# Fitting a nanobody to a head-tail adaptor protein

The site on this head-tail adaptor protein from Gammaproteobacteria posed a mixed chemical problem. Its strands and loops carried both charged and nonpolar side chains, so a binder had to cover greasy surface while giving partners to any polar groups it buried.

Target sequence: MRAWWDDRLVAGRYLRAEGRLLLIDDARDVTGQQVEMQIACSELVGLVGEYRPAEGVPVGCRVHLMHEAPVLDEMQRVTAYKTRAEVAVIEVGRPQPGDQLVVDGELYNVTDYADDTDDGVVRGLWLERP

Starting nanobody: QVQLQESGGGLVQAGGSLRLSCAASGFDIRYYNMGWYRQAPGKEREFVAWITYGGGTNYADSVKGRFTISRDNAKNTVYLQMNSLKPEDTAVYYCARSLSGDIYRPDYWGQGTQVTVSS

All structures and binding changes here were predicted by computation, and none was observed experimentally. Residues are numbered sequentially along each chain, not by an antibody scheme. Every replacement was in the binder, and each mutant was compared with the current lead, initially the starting nanobody.

## 1. Y31->F + R105->Y

The Y31->F + R105->Y mutant was predicted to bind less strongly. In CDR1, Y31 had rested against target Y81, while R105 in CDR3 had formed salt bridges with target D25 and D119 and a hydrogen bond with S42. The mutant could not be placed reliably, but losing the positive charge was a plausible cost.

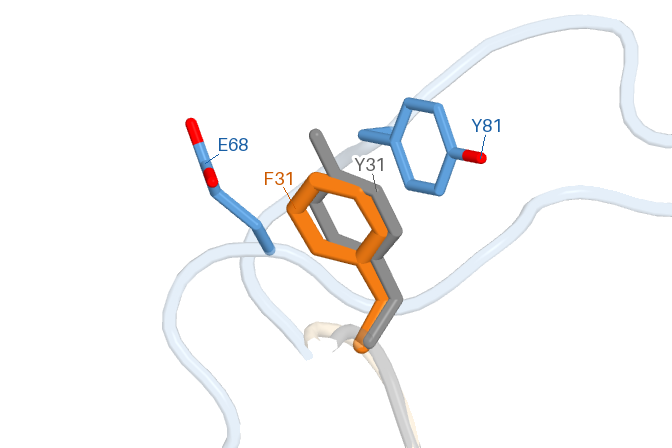
Y31->F overlaid on the earlier pose near target E68 and Y81, with the old side chain gray, the new one orange and target residues blue. Each close-up shows one of several predicted models, with close polar atoms joined by dashes; the discussion ignores those that don't recur across predictions.

## 2. L99->T + D102->N

Put simply, L99->T + D102->N made the binder stick less tightly in the model. In CDR3, L99 had touched target P70, and D102 had hydrogen-bonded to target S42 and the E43 backbone. No dependable structure emerged, though threonine offered less nonpolar surface and asparagine may have altered those bonds.

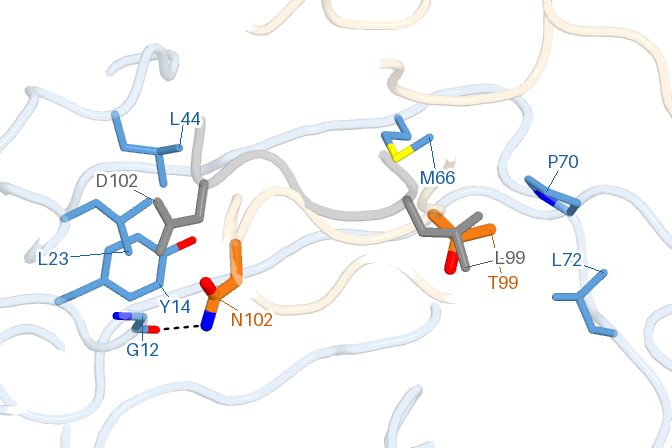
L99->T + D102->N with target G12, Y14, L23, L44, M66, P70 and L72.

## 3. Y53->R + D102->E

When Y53->R + D102->E was introduced, predicted binding weakened. Y53 in CDR2 had lain along target M66, H67 and E68, bonding to the E68 backbone. The new contacts were uncertain. Removing that ring, or lengthening the hydrogen-bonding acid at binder position 102, could have spoiled the fit.

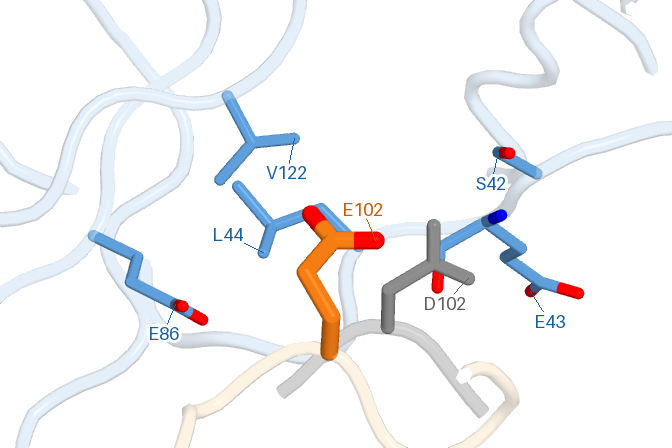
D102->E overlaid on the earlier pose, with target S42, E43, L44, E86 and V122.

## 4. G101->K + Y104->N

The G101->K + Y104->N mutant was expected to bind less strongly. In CDR3, the G101 backbone had bonded to target V45 and E86, while Y104 had covered target C41 to E43 and bonded to R20. Asparagine probably could not cover as much, although the mutant's placement was unresolved.

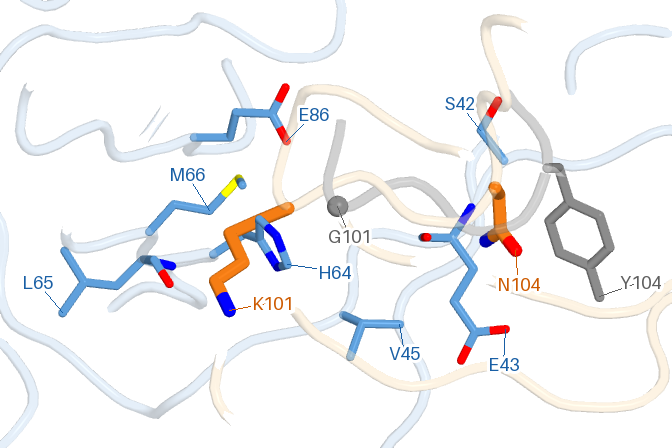
G101->K + Y104->N overlaid on the earlier pose, with target residues including S42, E43, V45 and E86.

## 5. G101->F + I103->L

G101->F + I103->L loosened the binder's modelled grip. I103 in CDR3 had contacted target V45 and paired its backbone with that of target E43. A new ring and different branching might have disturbed this stretch, but there was no trustworthy geometry to check. The starting nanobody remained the current lead.

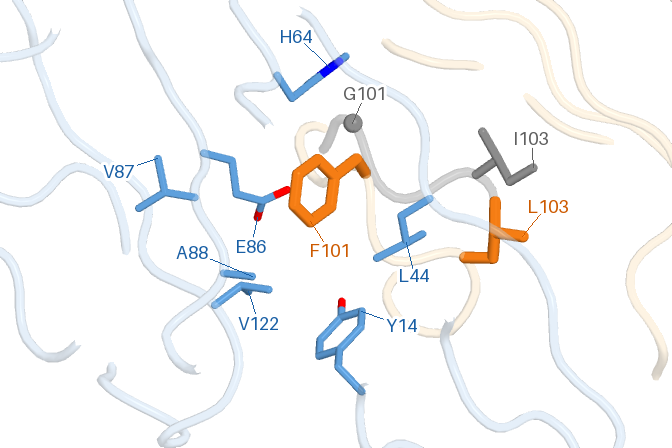
G101->F + I103->L with target residues including Y14, L44, H64 and E86.

## 6. G101->F + D107->A

When G101->F + D107->A entered the current lead, predicted binding improved greatly, and both replacements were kept. F101 retained the backbone bond to target E86 and laid its ring against H64 and M66, surface that glycine had no side chain to cover. CDR3 position 107 made no lasting target contact before or after.

The binder also shifted. Its Y53 gained a hydrogen bond to the target L65 backbone, its R97 to target Q76, and its L99 backbone to target R84. Bonds from binder N33, E44 and D102 to target H64, Q38 and S42, respectively, disappeared. Since F101 had also appeared in mutant 5, the ring alone could not be credited.

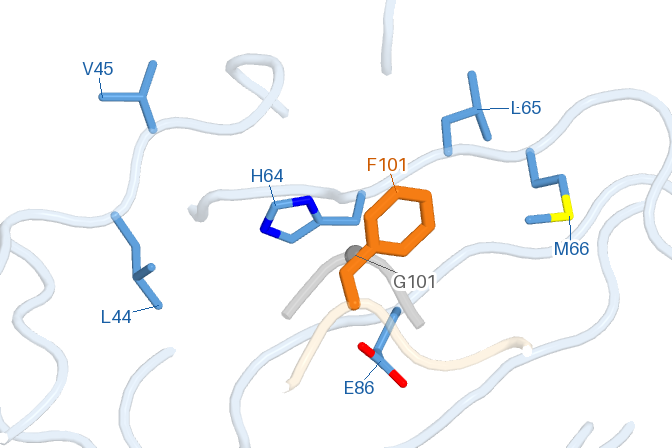
G101->F with target L44, V45, H64, L65, M66 and E86.

## 7. Y32->F + L99->V

The Y32->F + L99->V mutant was predicted to bind more strongly and became the current lead. In CDR1, Y32 had touched target P70, whereas F32 also reached L72 and V78, suggesting that this nonpolar patch suited a ring without a hydroxyl. V99 preserved the contact with target P70 and the backbone bond to R84.

Elsewhere, binder V2 met target R77, binder R97 bonded to the target Q76 backbone, and binder Y31 gained contact with target M66 as F101 lost it.

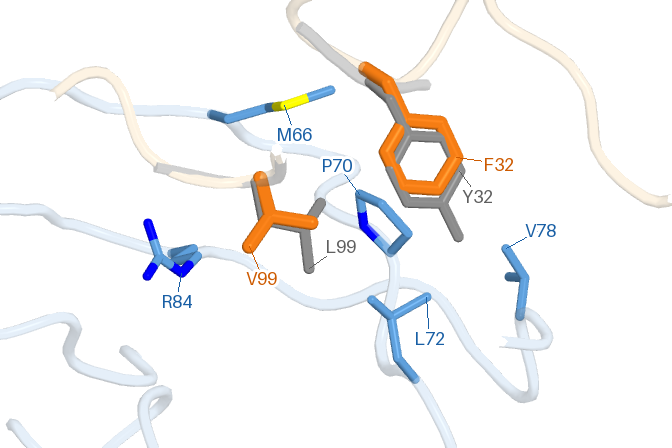
Y32->F + L99->V with target M66, P70, L72, V78 and R84.

## 8. Y31->V + R105->V

Put simply, Y31->V + R105->V made the modelled binder stick far less tightly. Y31 had spanned target M66, P70 and Y81, and R105 had paired with target D119 and bonded to the V122 backbone. No reliable arrangement was found, but short, neutral valine was unlikely to do either job.

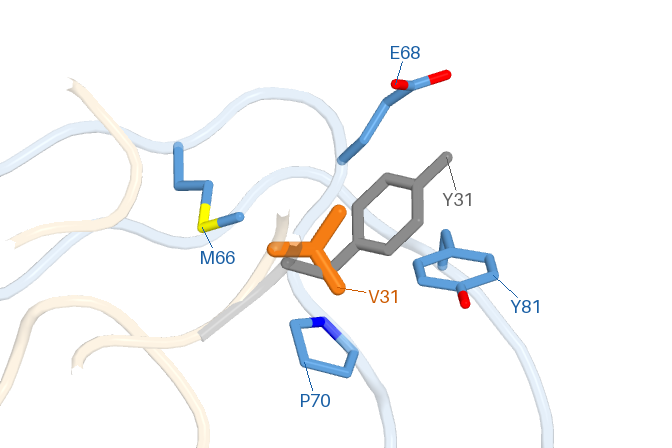
Y31->V overlaid on the earlier pose, with target M66, E68, P70 and Y81.

## 9. Y31->V + V99->W

With Y31->V + V99->W introduced, computed binding weakened sharply, leaving the new contacts unclear. The ring at binder position 31 was again missing, and tryptophan may have crowded the space where V99 had met target P70 and R84.

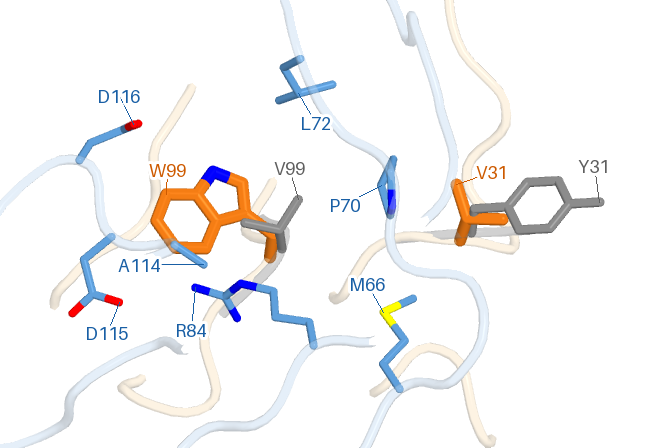
Y31->V + V99->W with target residues including M66, P70, L72 and R84.

## 10. Y31->R + I103->V

The Y31->R + I103->V mutant was expected to bind far less strongly. Arginine put a charge where Y31 had covered target M66, P70 and Y81, and valine shortened a side chain that by now rested on target L23. Either could have hurt, and the modelled complex was too uncertain to say which.

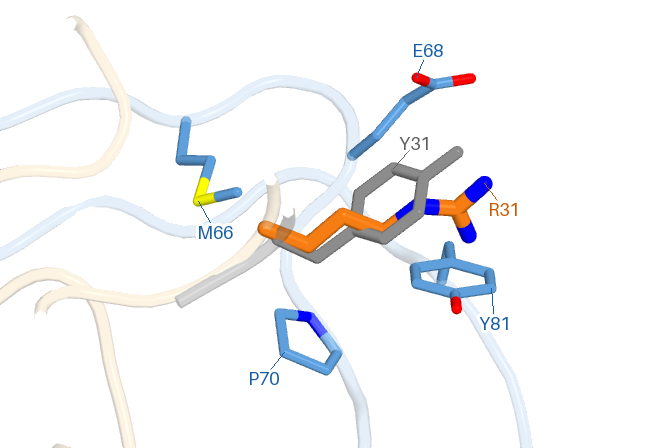
Y31->R overlaid on the earlier pose, with target M66, E68, P70 and Y81.

## 11. S100->A + F101->Y

S100->A + F101->Y made the predicted hold much looser, with no convincing placement. Alanine removed the CDR3 hydroxyl that had bonded to target E86, while tyrosine added one to the ring lying against target H64. The acid may have lost a needed partner, or the larger ring may not have fitted.

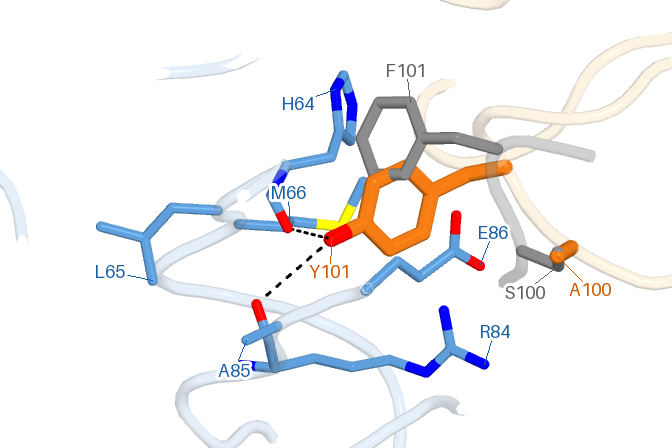
S100->A + F101->Y with target H64, L65, M66, R84, A85 and E86.

## 12. G56->N + I103->P

When G56->N + I103->P was introduced, predicted binding improved, and this mutant became the current lead. P103 sat against target L23 as isoleucine had, and binder D102 gained a hydrogen bond to target Y14. Proline restricts the backbone and may have steadied CDR3 in a useful shape. CDR2 position 56 had no persistent target contact in either form, though an indirect contribution remained possible.

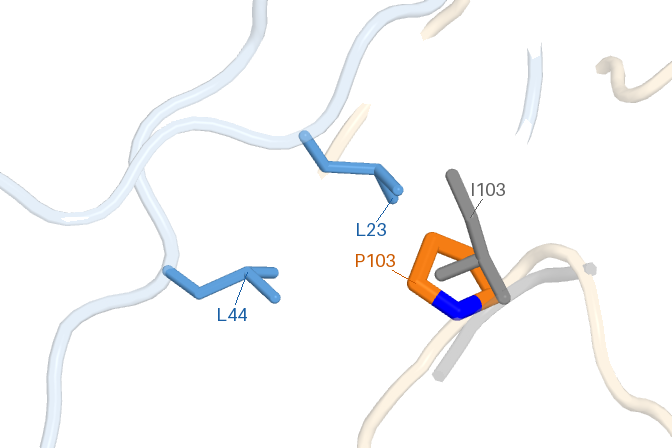
I103->P with target L23 and L44.

## 13. Y53->R + R105->L

The Y53->R + R105->L mutant was predicted to bind less strongly. R53 still touched target M66 and added hydrogen bonds to the H67 and E68 backbones, but binder Y31 lost its contact with M66. L105 lay against target D119 and V122 without arginine's salt bridge. The losses apparently outweighed the new bonds.

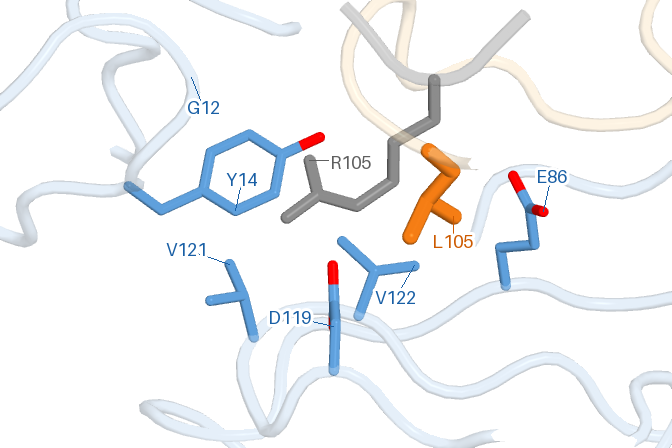
R105->L with target G12, Y14, E86, D119, V121 and V122.

## 14. R30->E + N58->I

Put simply, R30->E + N58->I left the modelled binder sticking about as before, and neither replacement was kept. CDR1 position 30 made no stable contact either way. I58 in CDR2 newly reached target L44, and binder R105 gained a salt bridge to target D115 and a bond to the T117 backbone. The contacts did not explain the lack of benefit.

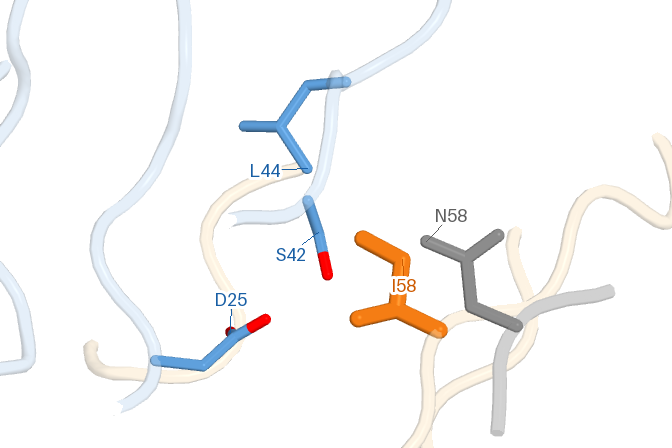
N58->I with target D25, S42 and L44.

## 15. R30->E + G54->Q

When R30->E + G54->Q was introduced, computed binding was essentially unchanged, and the current lead stood. Neither position 30 nor CDR2 position 54 engaged the target consistently, before or after, which may explain the tolerance. Binder R105 gained a salt bridge to target D115 and a bond to the V122 backbone.

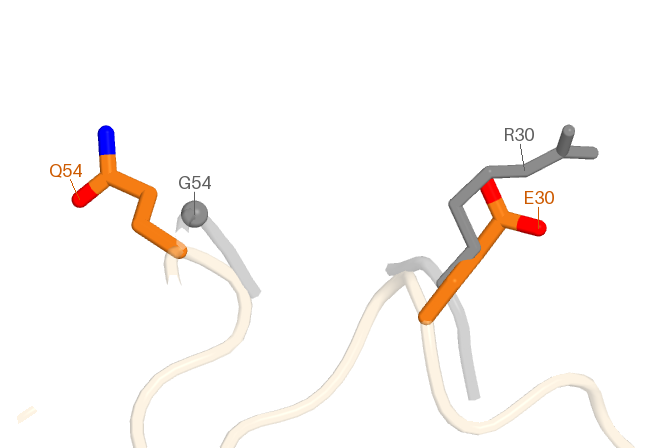
R30->E + G54->Q, with no target residue near enough to draw.

## 16. F32->Y + R105->G

The F32->Y + R105->G mutant was expected to bind far less strongly and could not be positioned with confidence. Tyrosine returned a hydroxyl to the ring that had faced target P70, L72 and V78. Glycine removed the side chain that had engaged target D119, V121 and V122. Both plausibly contributed.

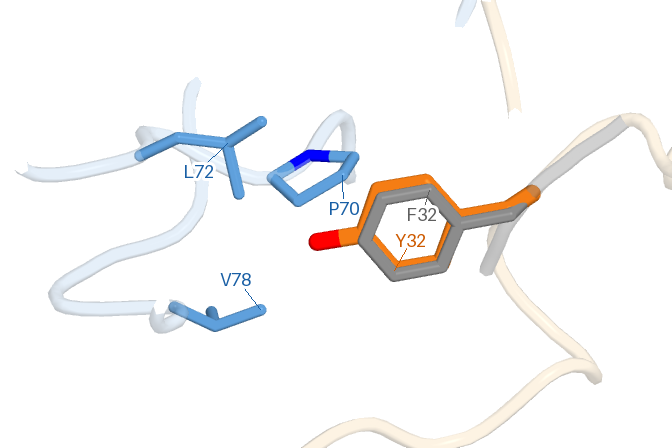
F32->Y overlaid on the earlier pose, with target P70, L72 and V78.

## 17. Y31->G + R105->E

Y31->G + R105->E made the binder stick far less tightly in the prediction. Glycine removed the ring covering target M66, P70 and Y81, and glutamate reversed the charge that had paired with target D119. Lost packing and repulsion were likely causes, although the bound geometry stayed uncertain.

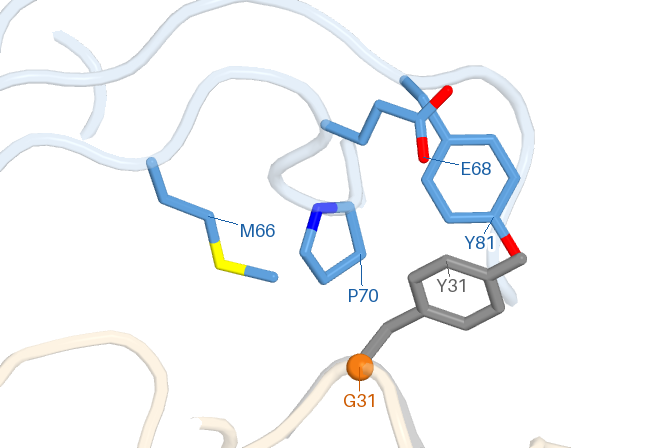
Y31->G overlaid on the earlier pose, with target M66, E68, P70 and Y81.

## The final design and what the predictions favored

Mutant 12 was the best overall, carrying Y32->F + G56->N + L99->V + G101->F + I103->P + D107->A. It was predicted to bind far better than the starting nanobody, with moderate confidence in its interface.

Final sequence: QVQLQESGGGLVQAGGSLRLSCAASGFDIRYFNMGWYRQAPGKEREFVAWITYGGNTNYADSVKGRFTISRDNAKNTVYLQMNSLKPEDTAVYYCARSVSFDPYRPAYWGQGTQVTVSS

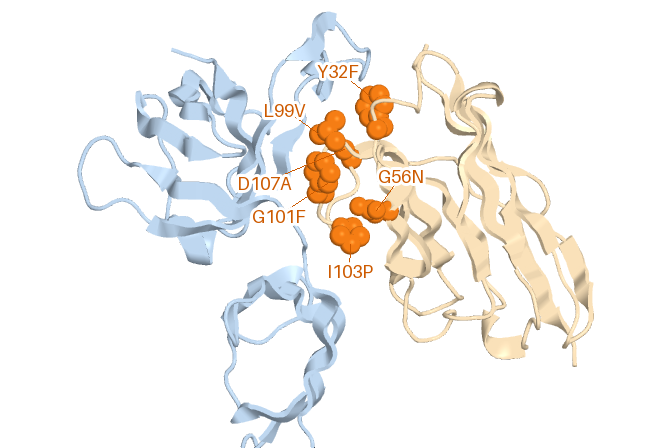
The final complex, with the target pale blue, the binder pale orange and side chains that differ from the start as orange spheres.

The predictions favored aromatic and nonpolar cover for target H64, M66, P70, L72, V78 and Y81, supplied by binder Y31, F32, Y53, F101 and a compact V99. Binder P103 and Y104 covered target L23. Around this packing, they favored polar partners: binder R97 for target Q76, S100 for target E86, D102 for target Y14, and a positive R105 for target D119.

Every mutant that replaced binder Y31 or R105 fared worse, as did those carrying R53, T99, W99 or A100 with Y101, so the predictions argued against those choices. Binder positions 30, 54 and 58 tolerated the changes tried. Because replacements always came in pairs, each single-residue preference remained an inference.